# Fitting a helical minibinder to a competence regulator

How do you cover a greasy patch of protein when charged and polar groups sit right beside it? Nonpolar side chains gain from being buried, while polar ones pay for losing their water unless they find a partner. That is the problem posed by our site, on a regulator of competence-specific genes from Comamonadaceae.

Here is the target, possibly one domain of the full protein: MTPPPASLPGLDPLARHMLARAGIHSLQELRALGSVEAYVRAQAANVHVGLPLLWSLEAVLTGQPWRQVEREHRARLLRALACTPRQACARTSKTIAARA

And here is our starting minibinder, 85 residues long: SLSPREARRVLRELRRILRRYEEGKISEEEARRLFARIARAMRDADEFMFLAFEAAFEVDDEALRRRLGRILYEVFQAVKAERAA

Structure prediction before any mutation:
Amino acid sequence: MTPPPASLPGLDPLARHMLARAGIHSLQELRALGSVEAYVRAQAANVHVGLPLLWSLEAVLTGQPWRQVEREHRARLLRALACTPRQACARTSKTIAARA
Amino acid sequence: SLSPREARRVLRELRRILRRYEEGKISEEEARRLFARIARAMRDADEFMFLAFEAAFEVDDEALRRRLGRILYEVFQAVKAERAA
């Protein structure tokens, strides 16, 4: 019996599923993208993805508790999210939760 | 897809079940049955998963949050498998 190794240790199984739908399967890939870009891809690949996922992704990458991320880094992360080019270019959609 | 009103109602129900489990008022088996009933009532199992994640995120105890996440994910997977059959 050889269970596969966890590709995204430190993430809730629900969060891992959301990332997998966005094509993100490993910690190395998550590190290369960063929390904000990974979150944007998860939003595009899933019907409804809330900010708790963003806090969880940053928490895994920095080794901080997610409550600390939300408390101390919320403004920085939301600013980075608002400035992400993928959001601005192809869709001009106001609806964050609409697609599967 | 759920209306915002229905999503709030489902989220409240999920939170109630999570709290009862956290308080020891229901067993893991009973919690799984209640979560599954909610998931089966929803048109889209993915919507259950998203609301379940949001509800579980509010649990401060890390060990409990991980256990609840496993329970909820397994319920999601079971319902998804039922619909694919």

At the outset, binder helix 3 lays Met49, Phe50, Phe53 and Phe57 along a target surface that includes Leu14, Met18, Pro52 and Trp66. Helix 4 adds Tyr73 and Phe76 at the target's His17, while the binder's Asp46 and Asp60 pair with the target's Arg21 and Arg67.

Every structure and every change in binding here comes from computation, not measurement. A script chooses the edits, always in the binder, and we compare each design with the best so far, the working design.

## 1. F53L and F57Y

With F53L and F57Y in place, the binder is predicted to hold the target more loosely. The variant has no reliable pose, so we can only consider what it gives up. Binder Phe53 spans the target's Leu14, Met18, Pro52 and Leu53, and Phe57 lies against Trp55 and Trp66. Leucine may fill the first space poorly, but we cannot separate the edits. We keep the starting design.

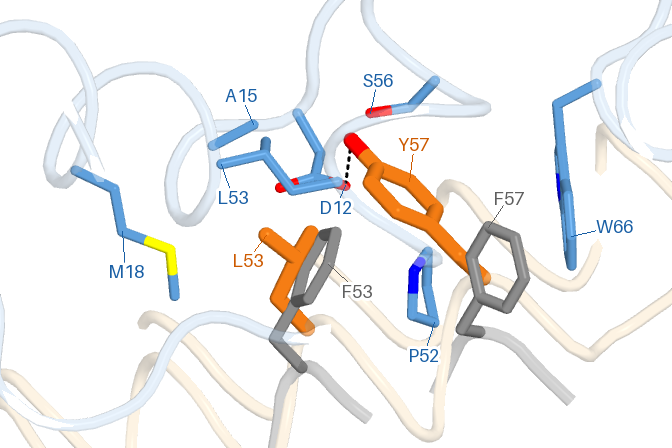
F53L and F57Y near the target's Met18, Pro52 and Trp66, with old side chains gray, new ones orange and target residues blue. Here and below, any dashes link polar atoms that lie close in one sampled model; some don't hold up in repeat predictions, and the text doesn't count them.

## 2. A52R and D60W

Our summary for A52R and D60W: a large predicted setback. The model cannot place this binder with confidence. Binder Ala52 only grazes target Leu14, and arginine may be too big there; tryptophan, meanwhile, cannot reproduce Asp60's salt bridge to target Arg67. We drop both.

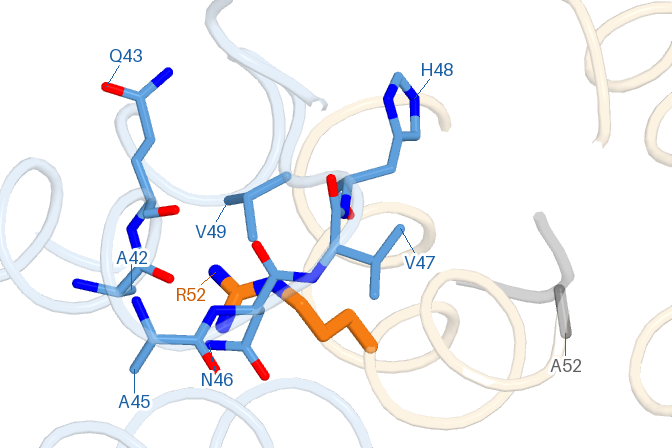
A52R laid onto the earlier design's pose, with the target's Asn46, Val47 and His48.

## 3. L72E and F76V

L72E with F76V is a computed loss for binding. Again the pose is uncertain. Glutamate puts a charge where binder Leu72 brushes the target's nonpolar Leu14, and valine removes the ring that rests on target His17. Either could be costly, and neither stays.

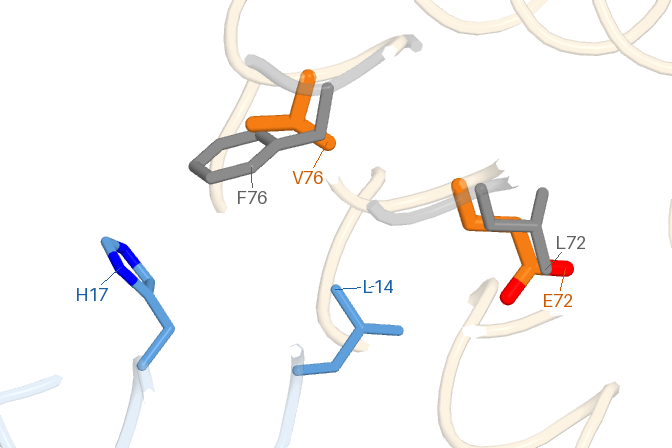
L72E and F76V beside the target's Leu14 and His17.

## 4. E58D and Y73V

Once E58D and Y73V go in, the predicted grip weakens. We have no trustworthy pose to inspect. Binder Glu58 hydrogen-bonds to target Arg67 through backbone, which aspartate might preserve. Valine, though, seems too short to cover the target's Pro13, Leu14 and His17 as Tyr73 does. The starting design stands.

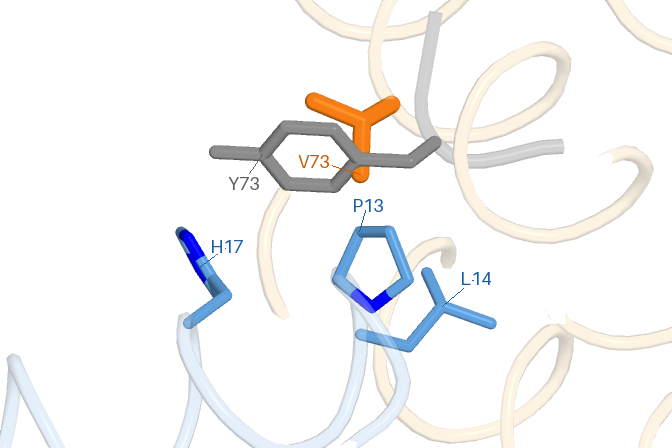
Y73V with the target's Pro13, Leu14 and His17.

## 5. D46G and F50L

For D46G and F50L, the computed verdict is a setback. No dependable pose emerges. Glycine removes the binder's salt bridge to target Arg21 and tends to loosen a helix, while leucine replaces a ring lying against target Met18 and the loop around His48. We discard the pair.

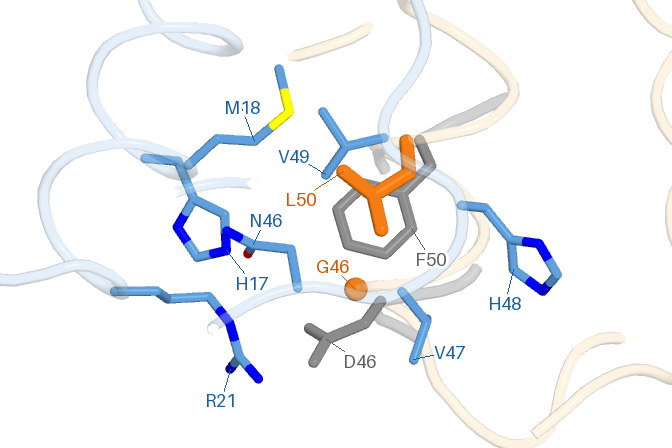
F50L and D46G near the target's Met18, Arg21 and His48.

## 6. M49V and L72F

M49V with L72F is a large predicted gain for binding. Binder Val49 keeps methionine's contacts with target Leu14 and His17 but lets go of Met18. Phe72 now rests against Leu14, which leucine scarcely reached. Better burial of that exposed leucine is a plausible reason, though the edits share the credit. This becomes the working design.

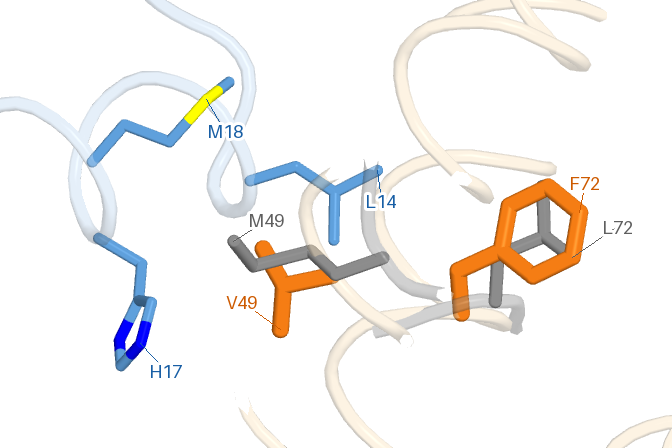
M49V and L72F around the target's Leu14, His17 and Met18.

## 7. A52Y and R65L

With A52Y and R65L, the binder is expected to bind far more loosely. Its position on the target becomes uncertain. Binder Arg65 had lain against target Trp66, and leucine has neither its reach nor its charge. This is also another bulky replacement for Ala52 in a losing design, suggesting little room there. We keep neither.

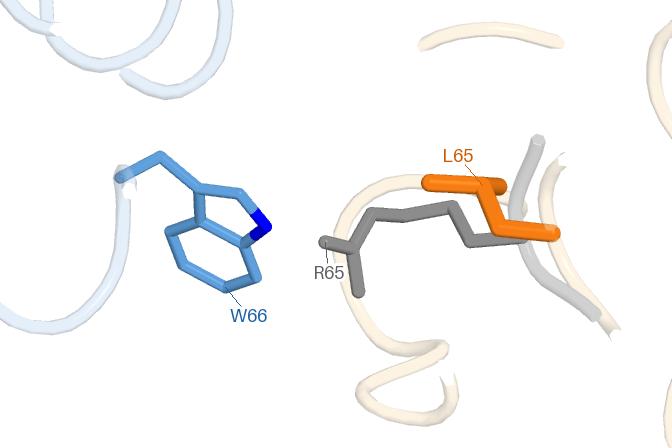
R65L laid onto the earlier design's pose, beside the target's Trp66.

## 8. F57Y and E62D

Summing up F57Y and E62D: a predicted improvement. Binder Tyr57 retains the ring contacts with target Pro52, Trp55 and Trp66, and adds a hydrogen bond to Glu70. Tyrosine suits such a border between greasy and charged surface. Position 62 makes no lasting contact before or after, so tyrosine is the likelier contributor, which turns suspicion in design 1 toward F53L. Both edits carry forward.

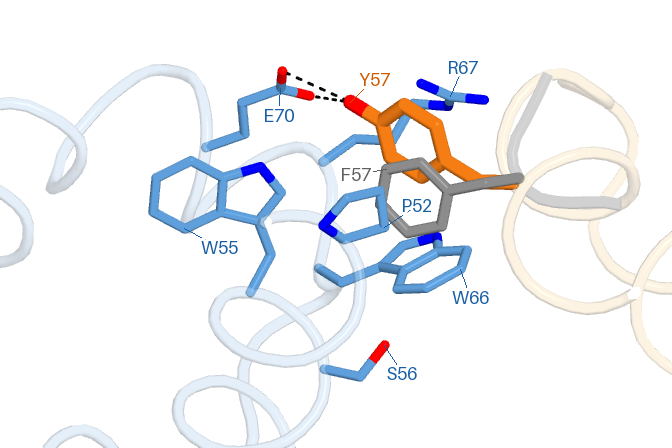
F57Y among the target's Pro52, Trp55, Trp66 and Glu70.

## 9. F53Q, E58Y and G69V

F53Q, E58Y and G69V together are a large modelled loss for binding. Binder Gln53 still meets target Leu14 and Met18 but abandons the rest of the ring's footprint, including Pro52, Leu53 and Trp66. Tyr58 finds no steady partner. Val69 newly presses on target Asp12 and Leu14, where glycine left space. Lost packing and crowding could both matter, and the working design is unchanged.

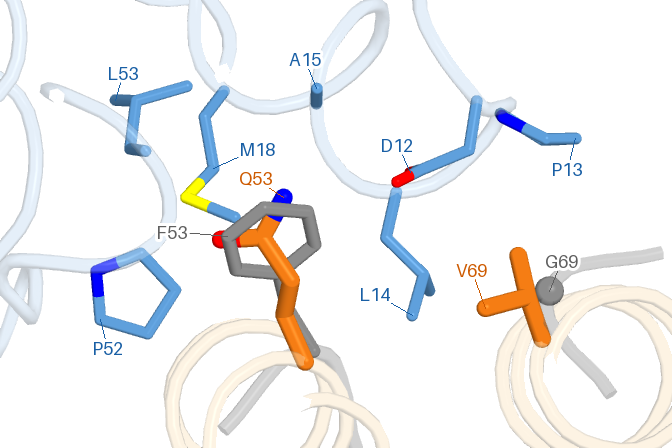
F53Q and G69V with the target's Asp12, Leu14, Met18 and Pro52.

## 10. F53H and A56L

Once F53H and A56L are made, the binder is predicted to bind more tightly. Binder His53 keeps most of phenylalanine's packing and hydrogen-bonds to target Asp12. Leu56 reaches Asp12 and Trp66, where alanine had no steady contact. Compare the leucine and glutamine we saw at 53: a flat ring may be what this spot needs. We adopt both edits.

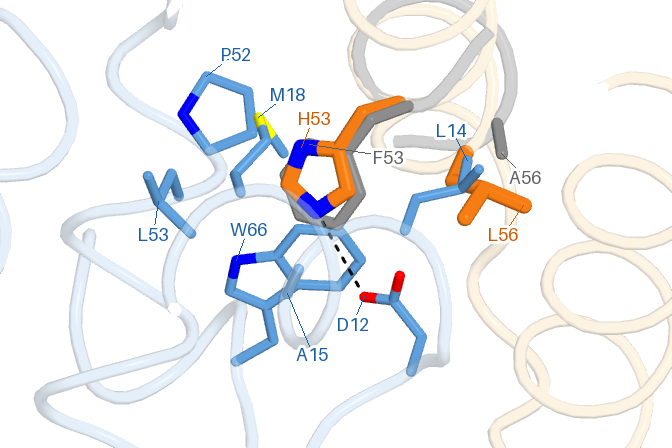
F53H and A56L near the target's Asp12, Leu14 and Trp66.

## 11. Y57V and F72I

Our summary for Y57V and F72I: a predicted setback. Binder Val57 still touches target Pro52 and Trp66, but loses Trp55 and the hydrogen bonds to Arg67 and Glu70. Ile72 stays on target Leu14. The visible damage is mostly at 57, although both edits remove a ring. We set them aside.

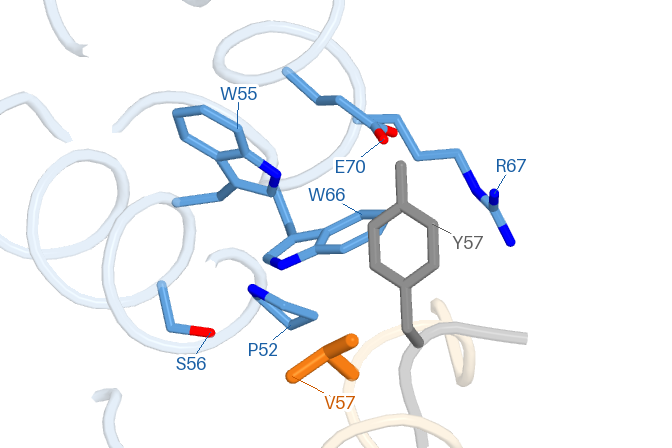
Y57V facing the target's Pro52, Trp55, Trp66 and Glu70.

## 12. F50H, Y57V and Y73M

F50H, Y57V and Y73M amount to a large computed loss for binding. Binder His50 keeps target His48 but loses Val49, and the binder's Val57 holds only Trp66. Met73 meets the same target residues as tyrosine. Shrinking 57 again looks costly, but the other edits may well add to it. None is kept.

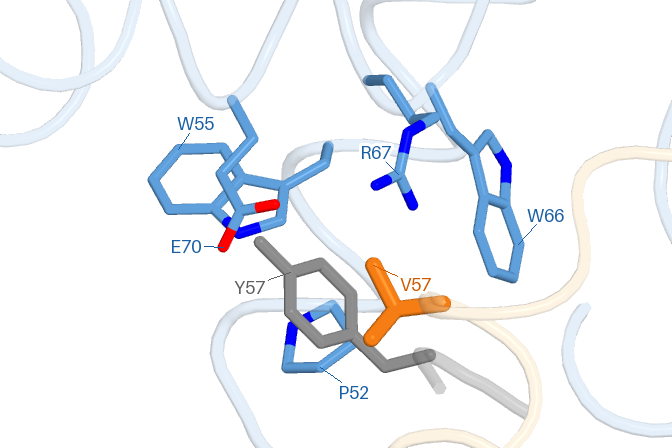
Y57V with the target's Pro52, Trp55 and Trp66.

## 13. F50A, E58D and D60E

With F50A, E58D and D60E, the modelled grip tightens. Binder Ala50 only skims the target loop that phenylalanine leaned on, yet the binder's Leu2 and Ala7 now reach target His48. Perhaps removing the ring lets that loop settle closer. Asp58 has no steady contact, and Glu60 trades the salt bridge with target Arg67 for a backbone hydrogen bond. All three enter the working design.

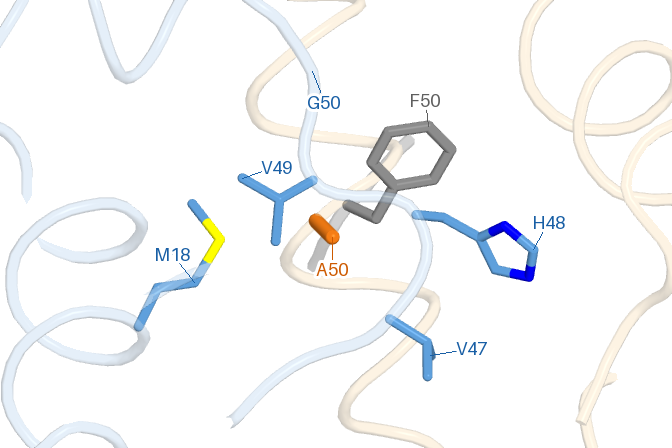
F50A beside the target's Met18 and its loop from Val47 to Gly50.

## 14. A52G and E54N

The summary for A52G and E54N: a neutral change, as predicted by the model. Binder Gly52 grazes target Leu14 just as alanine does. Asn54 gives up packing on target Pro52 for hydrogen bonds to the backbone of His48 and Gly50, while binder Leu2 and Leu56 lose contacts. Gains and losses may cancel, and we stay with the working design.

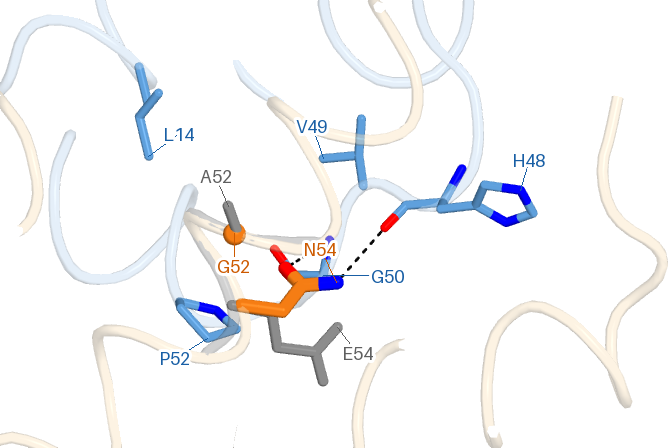
A52G and E54N near the target's Leu14, His48, Gly50 and Pro52.

## 15. E47V and Y73L

E47V with Y73L is a large predicted loss for binding. Valine cannot make binder Glu47's hydrogen bond to target His48, and binder Ala7 and Leu51 also slip off that histidine. Leu73 touches the same target residues as tyrosine, so the contacts show no cost there, although every design replacing Tyr73 has lost ground. We drop both edits.

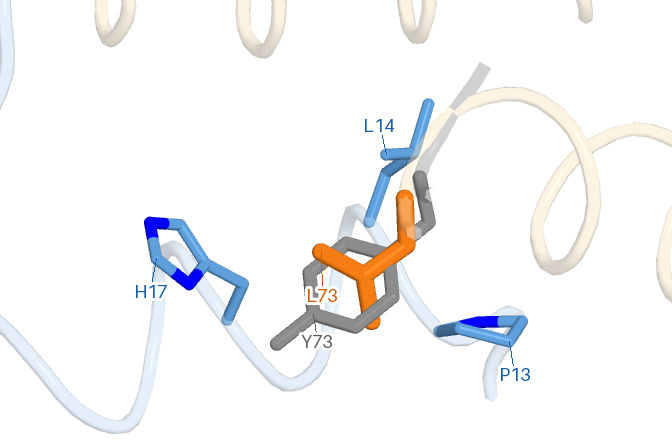
Y73L against the target's Pro13, Leu14 and His17.

## 16. D46E and G69R

Once D46E and G69R go in, the binder is expected to hold on far more loosely. Binder Glu46 preserves the links to target His17 and Arg21, and Arg69 even gains a salt bridge to Asp12. But binder His53 loses its own hydrogen bond to Asp12, and Leu56 leaves target Leu14. As with valine, a side chain at 69 may disturb its neighbours. Neither edit stays.

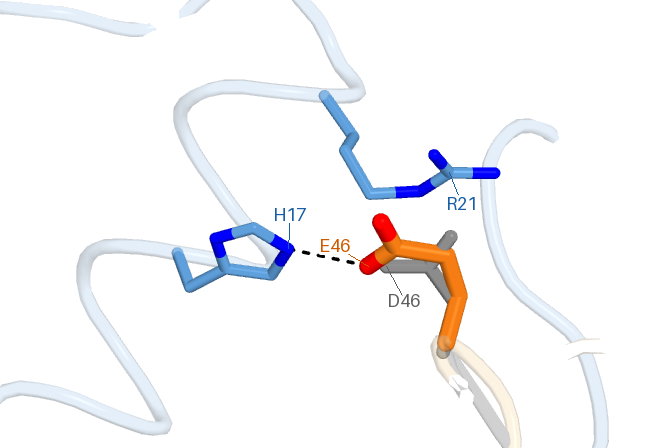
D46E with the target's His17 and Arg21.

## 17. V59G and E60K

Our summary for V59G and E60K: a neutral change in predicted binding. Binder position 59 hardly meets the target either way, and Lys60 loses the backbone hydrogen bond to target Arg67. That even a charge reversal is tolerated suggests this binder loop now contributes little. The working design remains.

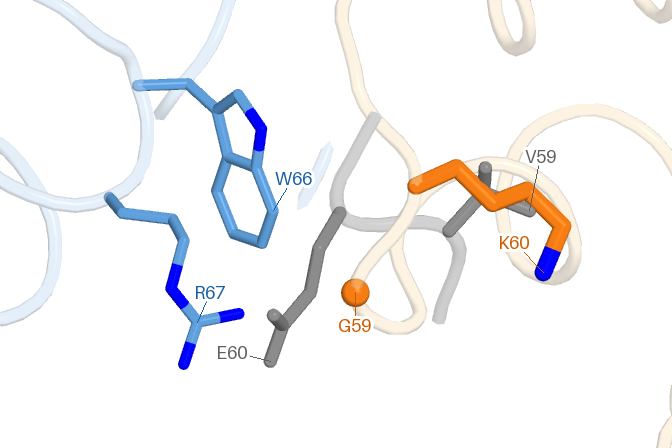
V59G and E60K near the target's Trp66 and Arg67.

## 18. E47D and A50I

E47D with A50I is a computed loss for binding. The shorter binder Asp47 no longer hydrogen-bonds to target His48. Ile50 makes fuller contact with target Met18 and the loop than alanine does, but binder Leu2 and Leu51 stop packing on His48. The added bulk may prop that loop away. We keep neither.

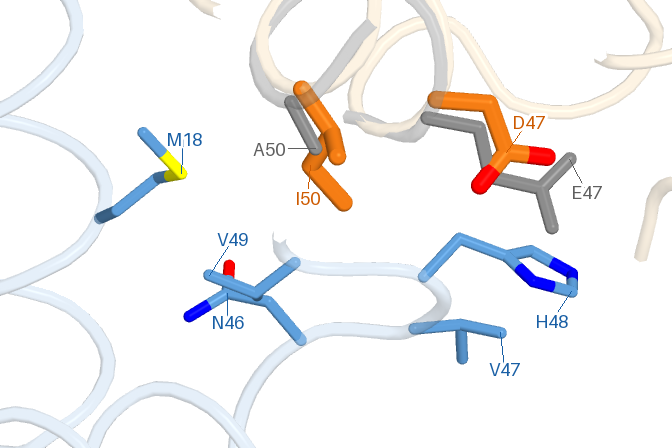
A50I and E47D beside the target's Met18, Val47 and His48.

## What this target asks of a binder

The best overall is design 13, carrying M49V, F50A, F53H, A56L, F57Y, E58D, D60E, E62D and L72F. It is predicted to bind far better than the start, with a confidently modelled interface.

Here is its sequence: SLSPREARRVLRELRRILRRYEEGKISEEEARRLFARIARAMRDADEFVALAHEALYDVEDDALRRRLGRIFYEVFQAVKAERAA

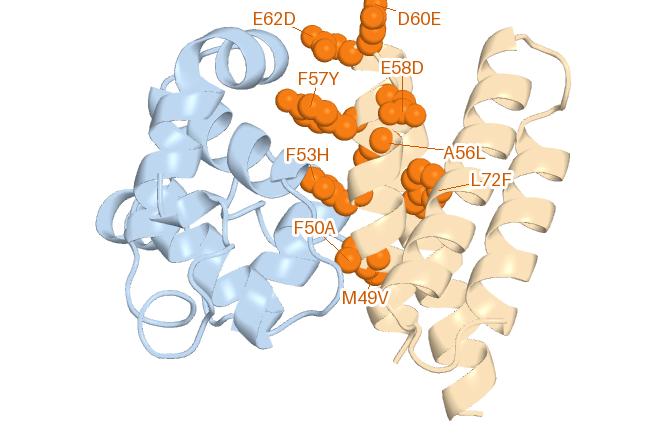
The final complex, target pale blue and binder pale orange, with side chains that differ from the start as orange spheres.

Because edits always came together, our lessons for single positions are inferences. The predictions favor surrounding target Leu14 with nonpolar side chains: binder Val49, Leu56 and Phe72, with Tyr73 and Phe76 covering neighbouring His17. They favor rings that can also hydrogen-bond where greasy surface meets an acid, with binder His53 by target Asp12 and Tyr57 by Trp55, Trp66 and Glu70.

Around the edges, they favor keeping binder Asp46 for target Arg21, Glu47 for His48, and Arg65 against Trp66. A small residue at binder position 50 appears to let the binder's N-terminal region reach His48 too.

The predictions argue against bulk at binder positions 52 and 69, and against giving up the rings at 53, 57, 72 and 73. Be wary, too, of a new contact that displaces existing ones: here, even an added salt bridge can come with much weaker predicted binding.